Q: The target is a TrmB family transcriptional regulator from Morganellaceae, and the starting design is an 85-residue minibinder.

Target: MLKQTDMTEEAKIVLEVVPHSWWATIDEISRYTELAKSRCQLILTQLAMAGFIKENIEENTFQNI

Starting design: EKSLIEKLEEAAEEFSKNYSDEYKDFVKELISLLTSLIEKGKIEEVLRYLKNWSSTFNGENPDTEKLRELFEKLEKIVEEELKKQ

Folding the sequences together gives this model.
Amino acid sequence: MLKQTDMTEEAKIVLEVVPHSWWATIDEISRYTELAKSRCQLILTQLAMAGFIKENIEENTFQNI
Amino acid sequence: EKSLIEKLEEAAEEFSKNYSDEYKDFVKELISLLTSLIEKGKIEEVLRYLKNWSSTFNGENPDTEKLRELFEKLEKIVEEELKKQ
């Protein structure tokens, strides 16, 4: 079983910092949240797959809905 | 022949055996995410993610270099599967 409480907390933090008006990179999100880039990558991808944010896969960028 | 998911799981298990527990939860989440995409038939999308991830983790420090190596290994497994189509 994955640690859902830790991931849920981190997912909320990440979601809150994803911008609504421009496309953020993994480096920017990592800096905003102080989470490791690998952690941000998985969380942002999970959020995009769940429909909470928009994703540009080729540029590896994200934007809030 | 082993399924694509089984091949990815085996590579992840080898990675986990070679490295500390700190990557264990991360690797499990990685495989779960890729498996979800594969179950939806989005194998090309899996490859697109892996290529971007291996490029993103380009050896900034020793710990992320191991993650890059994992992503590259998974990428090769998925590429071989797509070429069989």
């Amino acid at each position: 079983m994955l640690k859902q409480t830790d991931m849920t907390e981190e997912a909320k933090i990440v979601l809150e910092v994803v911008p609504h008006s421009w496309w953020a990179t993994i480096d920017e999100i990592s800096r905003y949240t102080e989470l490791a880039k690998s952690r941000c990558q998985l969380i942002l991808t999970q959020l995009a797959m769940a429909g909470f944010i928009k994703e540009n896969i080729e540029e590896n960028t994200f934007q809030n809905i | 022949e082993k399924s694509l998911i089984e091949k990815l799981e085996e590579a992840a298990e080898e990675f986990s055996k070679n490295y500390s527990d700190e990557y264990k939860d991360f690797v499990k989440e990685l495989i779960s995410l890729l498996t979800s995409l594969i179950e939806k038939g989005k194998i090309e999308e899996v490859l697109r993610y892996l290529k971007n991830w291996s490029s993103t983790f380009n050896g900034e420090n020793p710990d992320t270099e191991k993650l890059r190596e994992l992503f590259e290994k998974l990428e090769k497994i998925v590429e071989e599967e797509l070429k069989k189509q």

How does the binder sit?

A: Its second and third helices lie against a target helix carrying Leu42, Thr45 and Met49, and the third also reaches a target strand around Ile57. All structures and binding effects here are predictions from modelled interfaces, not measurements. Each step alters the parent sequence, meaning the best binder so far.

Q: What do Phe57Tyr and Leu67Met do together?

A: Binder Phe57 rests against target Lys37, Ser38 and Gln41, while binder Leu67 only grazes Ser38. Predicted binding is about the same, so the parent sequence stays. The tyrosine hydrogen-bonds to Gln41 but leaves Ser38, where the methionine now packs. These small changes may offset each other.

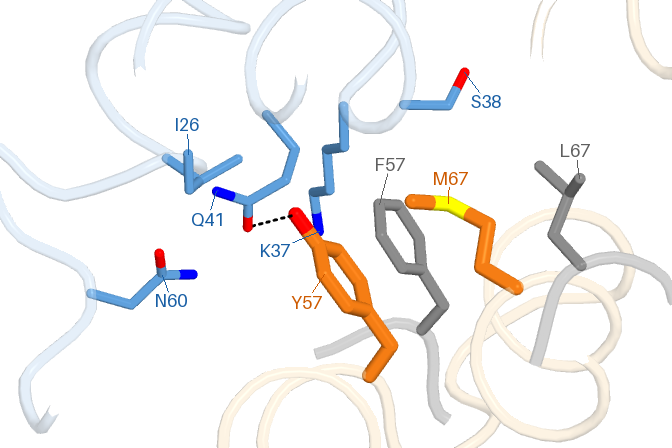
Phe57Tyr and Leu67Met are shown near target Lys37, Ser38 and Gln41, with old side chains gray, new ones orange and target residues blue. Only one of the repeated predictions is pictured each time, with dashes for its possible hydrogen bonds; a bond that most other predictions lack is treated as absent in the text.

Q: What about Asn52Phe?

A: Binder Asn52 hydrogen-bonds to the backbone of target Ile57. With the swap, predicted binding is much weaker, and no reliable pose emerges. Phenylalanine cannot make that bond and may be too bulky here.

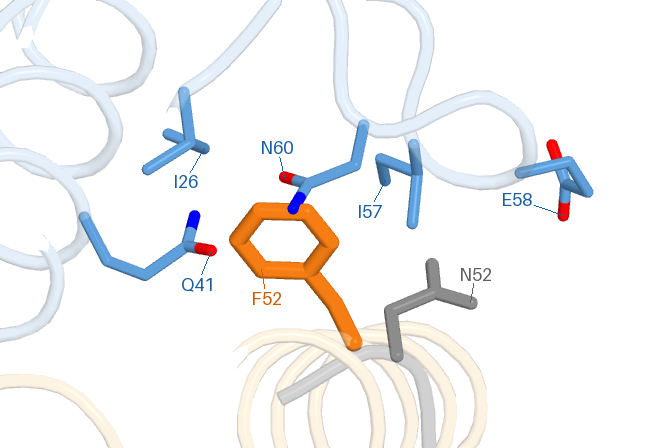
Asn52Phe is laid onto the parent's pose near target Ile57, Glu58 and Asn60.

Q: And Glu60Gln?

A: Binder Glu60 forms a salt bridge with target Lys37. Predicted binding comes out weaker. Glutamine is similar in size but neutral, and it finds no lasting contact, suggesting that the charge matters.

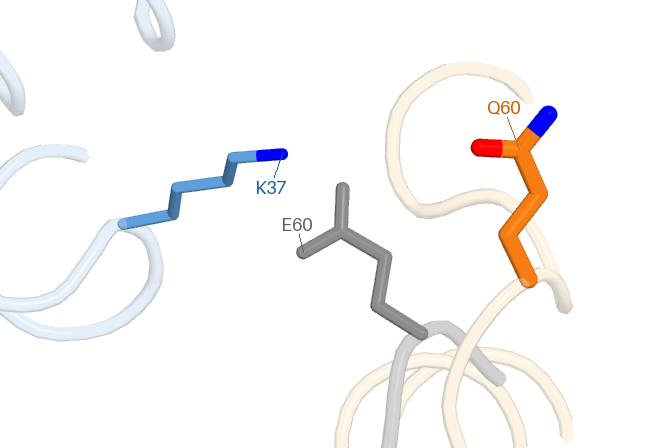
Glu60Gln is shown beside target Lys37.

Q: What happens with Leu33Ile?

A: Binder Leu33 lies against target Thr45, Gln46 and Met49. Predicted binding is stronger, and the swap enters the parent sequence. Isoleucine keeps Gln46 and Met49 but trades Thr45 for target Leu42. Branching nearer the backbone probably suits this face of the helix.

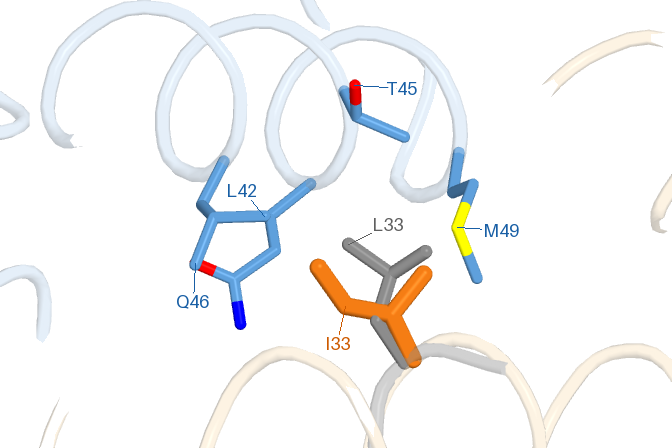
Leu33Ile is shown with target Leu42, Thr45, Gln46 and Met49.

Q: How do Phe26Tyr and Glu29Tyr fare as a pair?

A: Binder Phe26 touches target Ser38 and Leu42, and binder Glu29 makes a salt bridge with target Arg39. The pair leaves predicted binding far weaker, with no dependable placement. Lost charge or added bulk could be responsible, and the swaps cannot be judged separately.

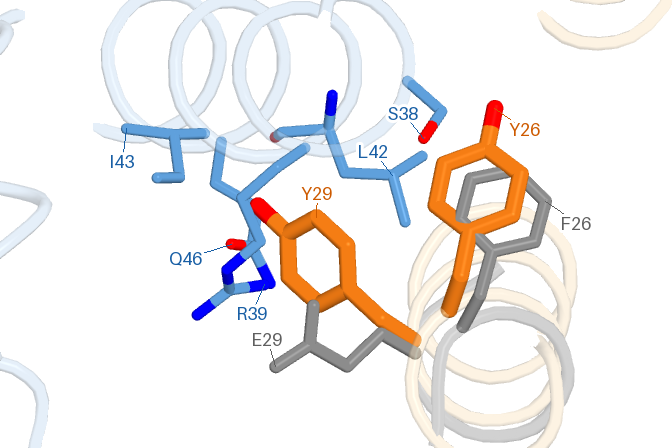
Phe26Tyr and Glu29Tyr are laid onto the parent's pose near target Ser38, Arg39 and Leu42.

Q: What does Tyr49Trp do?

A: Binder Tyr49 nestles among target Thr45, Glu55 and Ile57, hydrogen-bonding to Glu55. Predicted binding becomes much weaker. The pose is uncertain, but tryptophan lacks the hydroxyl and its larger ring may not fit.

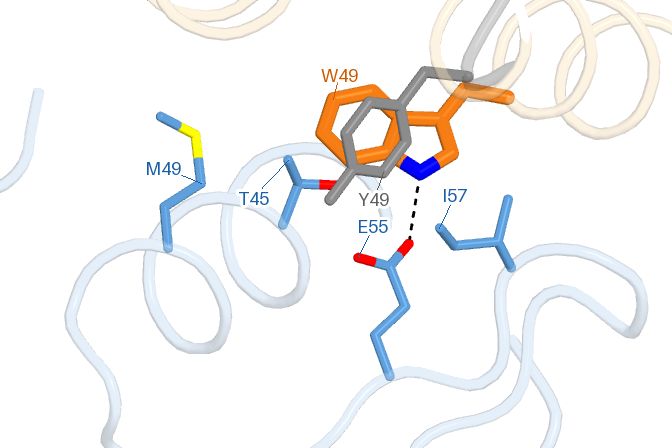
Tyr49Trp is shown with target Thr45, Glu55 and Ile57.

Q: And Arg48Gln with Tyr49Phe?

A: Binder Arg48 leans on target Ile57 and forms a salt bridge with target Glu58, while binder Tyr49 has its bond to target Glu55. This step gives far weaker predicted binding and no trustworthy pose. Removing both charge and hydroxyl plausibly loosens the hold on these acidic residues, though each swap's share is unknown.

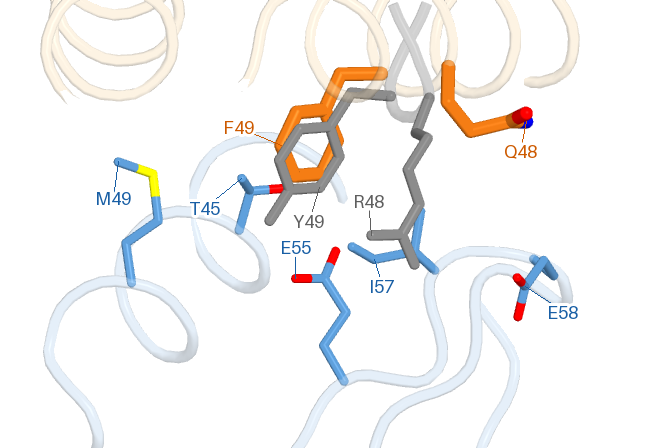
Arg48Gln and Tyr49Phe are shown near target Glu55, Ile57 and Glu58.

Q: What comes of Trp53Gln?

A: Binder Trp53 covers target Gln41 and Thr45. Predicted binding is much weaker, and the binder cannot be placed with confidence. Glutamine probably cannot replace the broad ring as a packing surface.

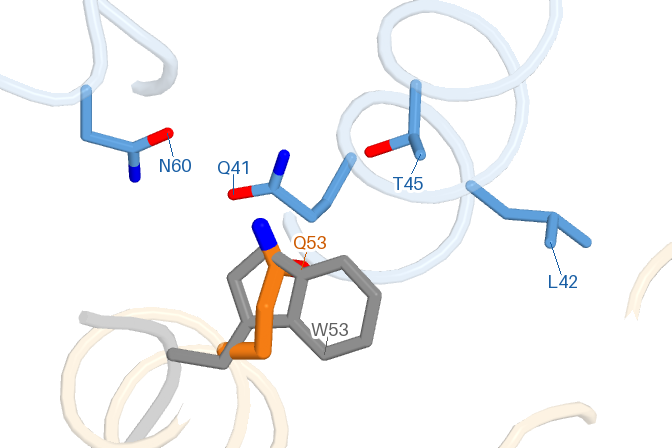
Trp53Gln is shown with target Gln41, Leu42 and Thr45.

Q: What about Glu45Lys?

A: Binder Glu45 touches target Ile57 and sits near target Glu55, another negative charge. The swap makes predicted binding stronger and is carried forward alongside Leu33Ile. Lysine still touches Ile57 and shows no salt bridge, so the likely benefit is relief from repulsion.

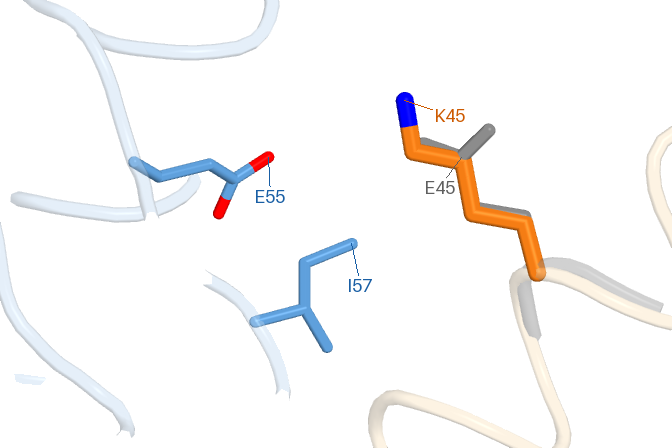
Glu45Lys is shown beside target Glu55 and Ile57.

Q: What does Arg48Gln do alone?

A: Binder Arg48 still contacts target Ile57 and pairs with target Glu58. Predicted binding turns weaker. Glutamine keeps the Ile57 contact and hydrogen-bonds to Glu58, but a neutral bond apparently does not make up for the salt bridge.

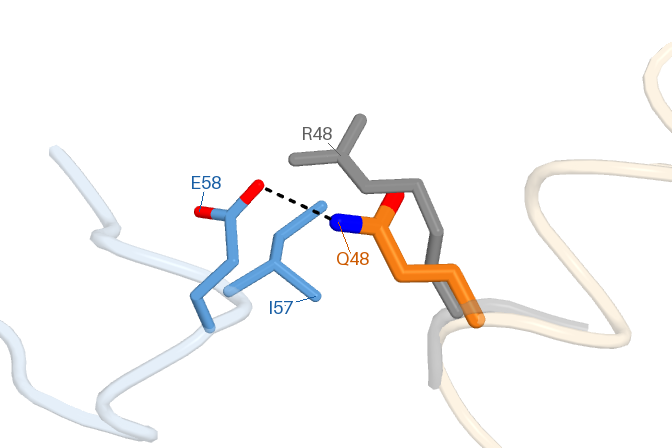
Arg48Gln is shown beside target Ile57 and Glu58.

Q: And Phe26Glu with Leu30Ile?

A: Binder Phe26 rests on target Ser38 and Leu42, and binder Leu30 also meets Leu42. Predicted binding is stronger, so both swaps join the parent sequence. Both new side chains touch Leu42, and the glutamate adds a salt bridge with target Arg39.

Elsewhere, binder Trp53 gains contact with Leu42 and a hydrogen bond to target Thr45, while binder Ile33 leaves Leu42. Binder Asn52 shifts its packing from target Ile57 and Glu58 to target Asn60. The charge pair and the resettling may both help, but neither swap can take sole credit.

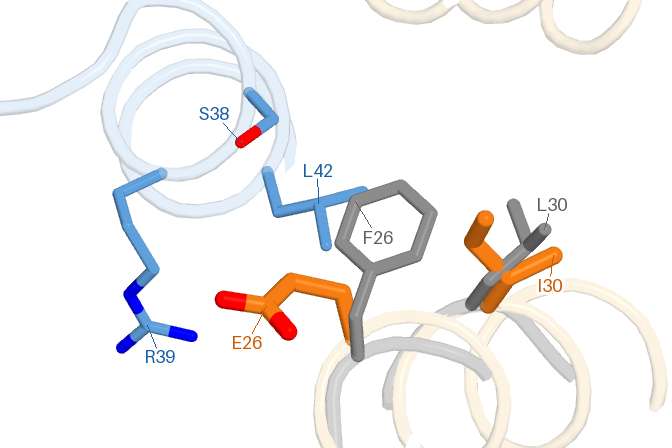
Phe26Glu and Leu30Ile are shown with target Ser38, Arg39 and Leu42.

Q: How does Arg48Gln fare in this parent sequence?

A: Binder Arg48 has the same target partners, Ile57 and Glu58. This time predicted binding is much weaker. Glutamine keeps only Ile57, binder Trp53 loses its bond to target Thr45, and other contacts shift. Again, a positive charge facing Glu58 seems important.

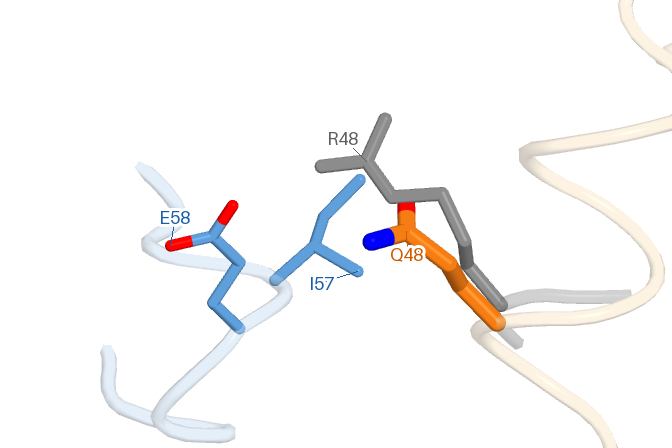
Arg48Gln is shown with target Ile57 and Glu58.

Q: What about Phe57Tyr by itself?

A: Binder Phe57 now sits against target Ser38 and Leu42. The result is far weaker predicted binding. Tyrosine trades Leu42 for target Gln41, and binder Glu60 loses its bonds to the backbone of target Lys37 and Ser38. The hydroxyl may disturb this arrangement. Its earlier tolerance, with Leu67Met in another parent sequence, suggests that context matters.

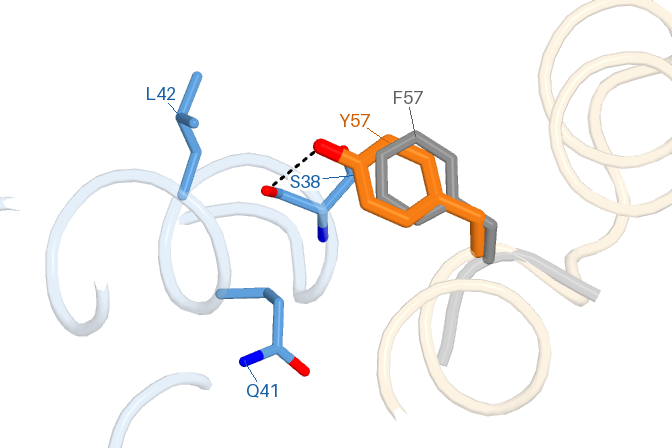
Phe57Tyr is shown near target Ser38, Gln41 and Leu42.

Q: What happens with Ile33Leu?

A: Binder Ile33 contacts target Gln46 and Met49. With leucine restored, predicted binding is much weaker. Leucine touches target Thr45 and Met49, while binder Ile30 and Trp53 both lose target Leu42. The shape at this position appears to influence how its neighbours pack.

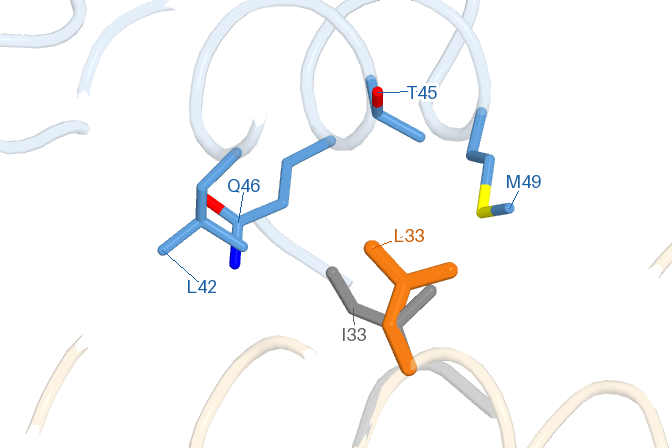
Ile33Leu is shown with target Leu42, Thr45, Gln46 and Met49.

Q: And Glu26Asp?

A: Binder Glu26 pairs with target Arg39 and touches target Leu42. Predicted binding ends up far weaker. Aspartate keeps both contacts, so they do not explain the drop. Its shorter reach may shift the binder, whose Trp53 loses the bond to target Thr45 and whose Phe57 leaves Leu42.

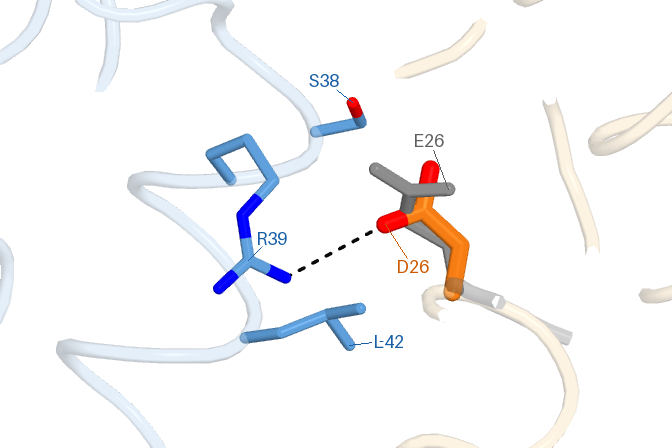
Glu26Asp is shown near target Ser38, Arg39 and Leu42.

Q: What does Lys45Glu do?

A: Binder Lys45 rests on target Ile57. Reversing the charge makes predicted binding much weaker. Glutamate only brushes Ile57, and the distant salt bridge between binder Glu26 and target Arg39 is lost. This fits the idea that an acid near target Glu55 unsettles the interface.

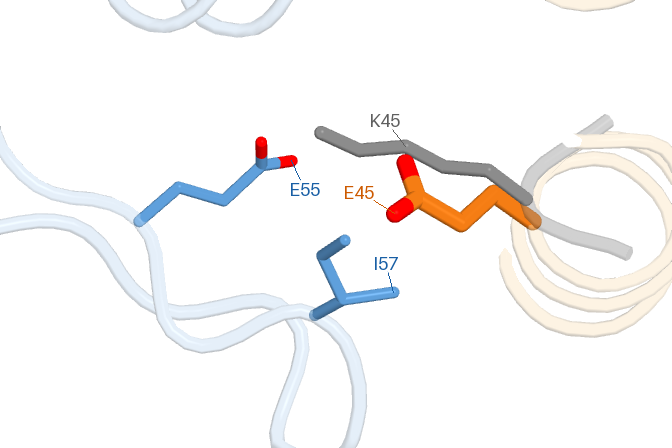
Lys45Glu is shown beside target Glu55 and Ile57.

Q: Which design is best overall?

A: The one carrying Phe26Glu, Leu30Ile, Leu33Ile and Glu45Lys. Its predicted binding is much stronger than the starting design's, and its interface is modelled with confidence.

Final design: EKSLIEKLEEAAEEFSKNYSDEYKDEVKEIISILTSLIEKGKIEKVLRYLKNWSSTFNGENPDTEKLRELFEKLEKIVEEELKKQ

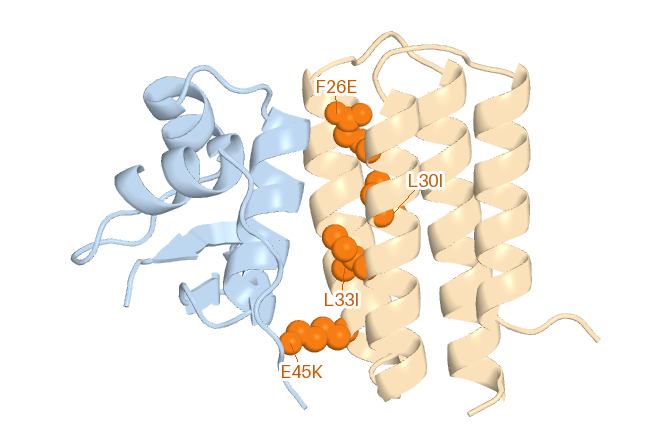
The final complex is shown with the target pale blue, the binder pale orange and side chains that differ from the start as orange spheres.

Q: What does this target want from a binder?

A: The predictions favor close packing along the target helix, from Leu42 through Thr45 to Met49. The binder supplies branched nonpolar side chains with Ile30, Ile33 and Leu37, and aromatic rings with Tyr49, Trp53 and Phe57.

Around that core, they favor matched charges and hydrogen bonds. Binder Glu26 faces target Arg39, and binder Lys45 and Arg48 suit the acidic stretch holding target Glu55 and Glu58. Binder Tyr49 bonds to target Glu55, binder Asn52 to the backbone of target Ile57, and binder Glu60 to the backbone of target Lys37 and Ser38.

On the binder, the predictions argue against an acid at 45, neutralizing 48 or 60, extra bulk at 49 or 52, and losing the ring at 53. In the final design, even the conservative swaps Glu26Asp, Ile33Leu and Phe57Tyr make predicted binding much weaker, so length and shape appear to matter as well as chemical class.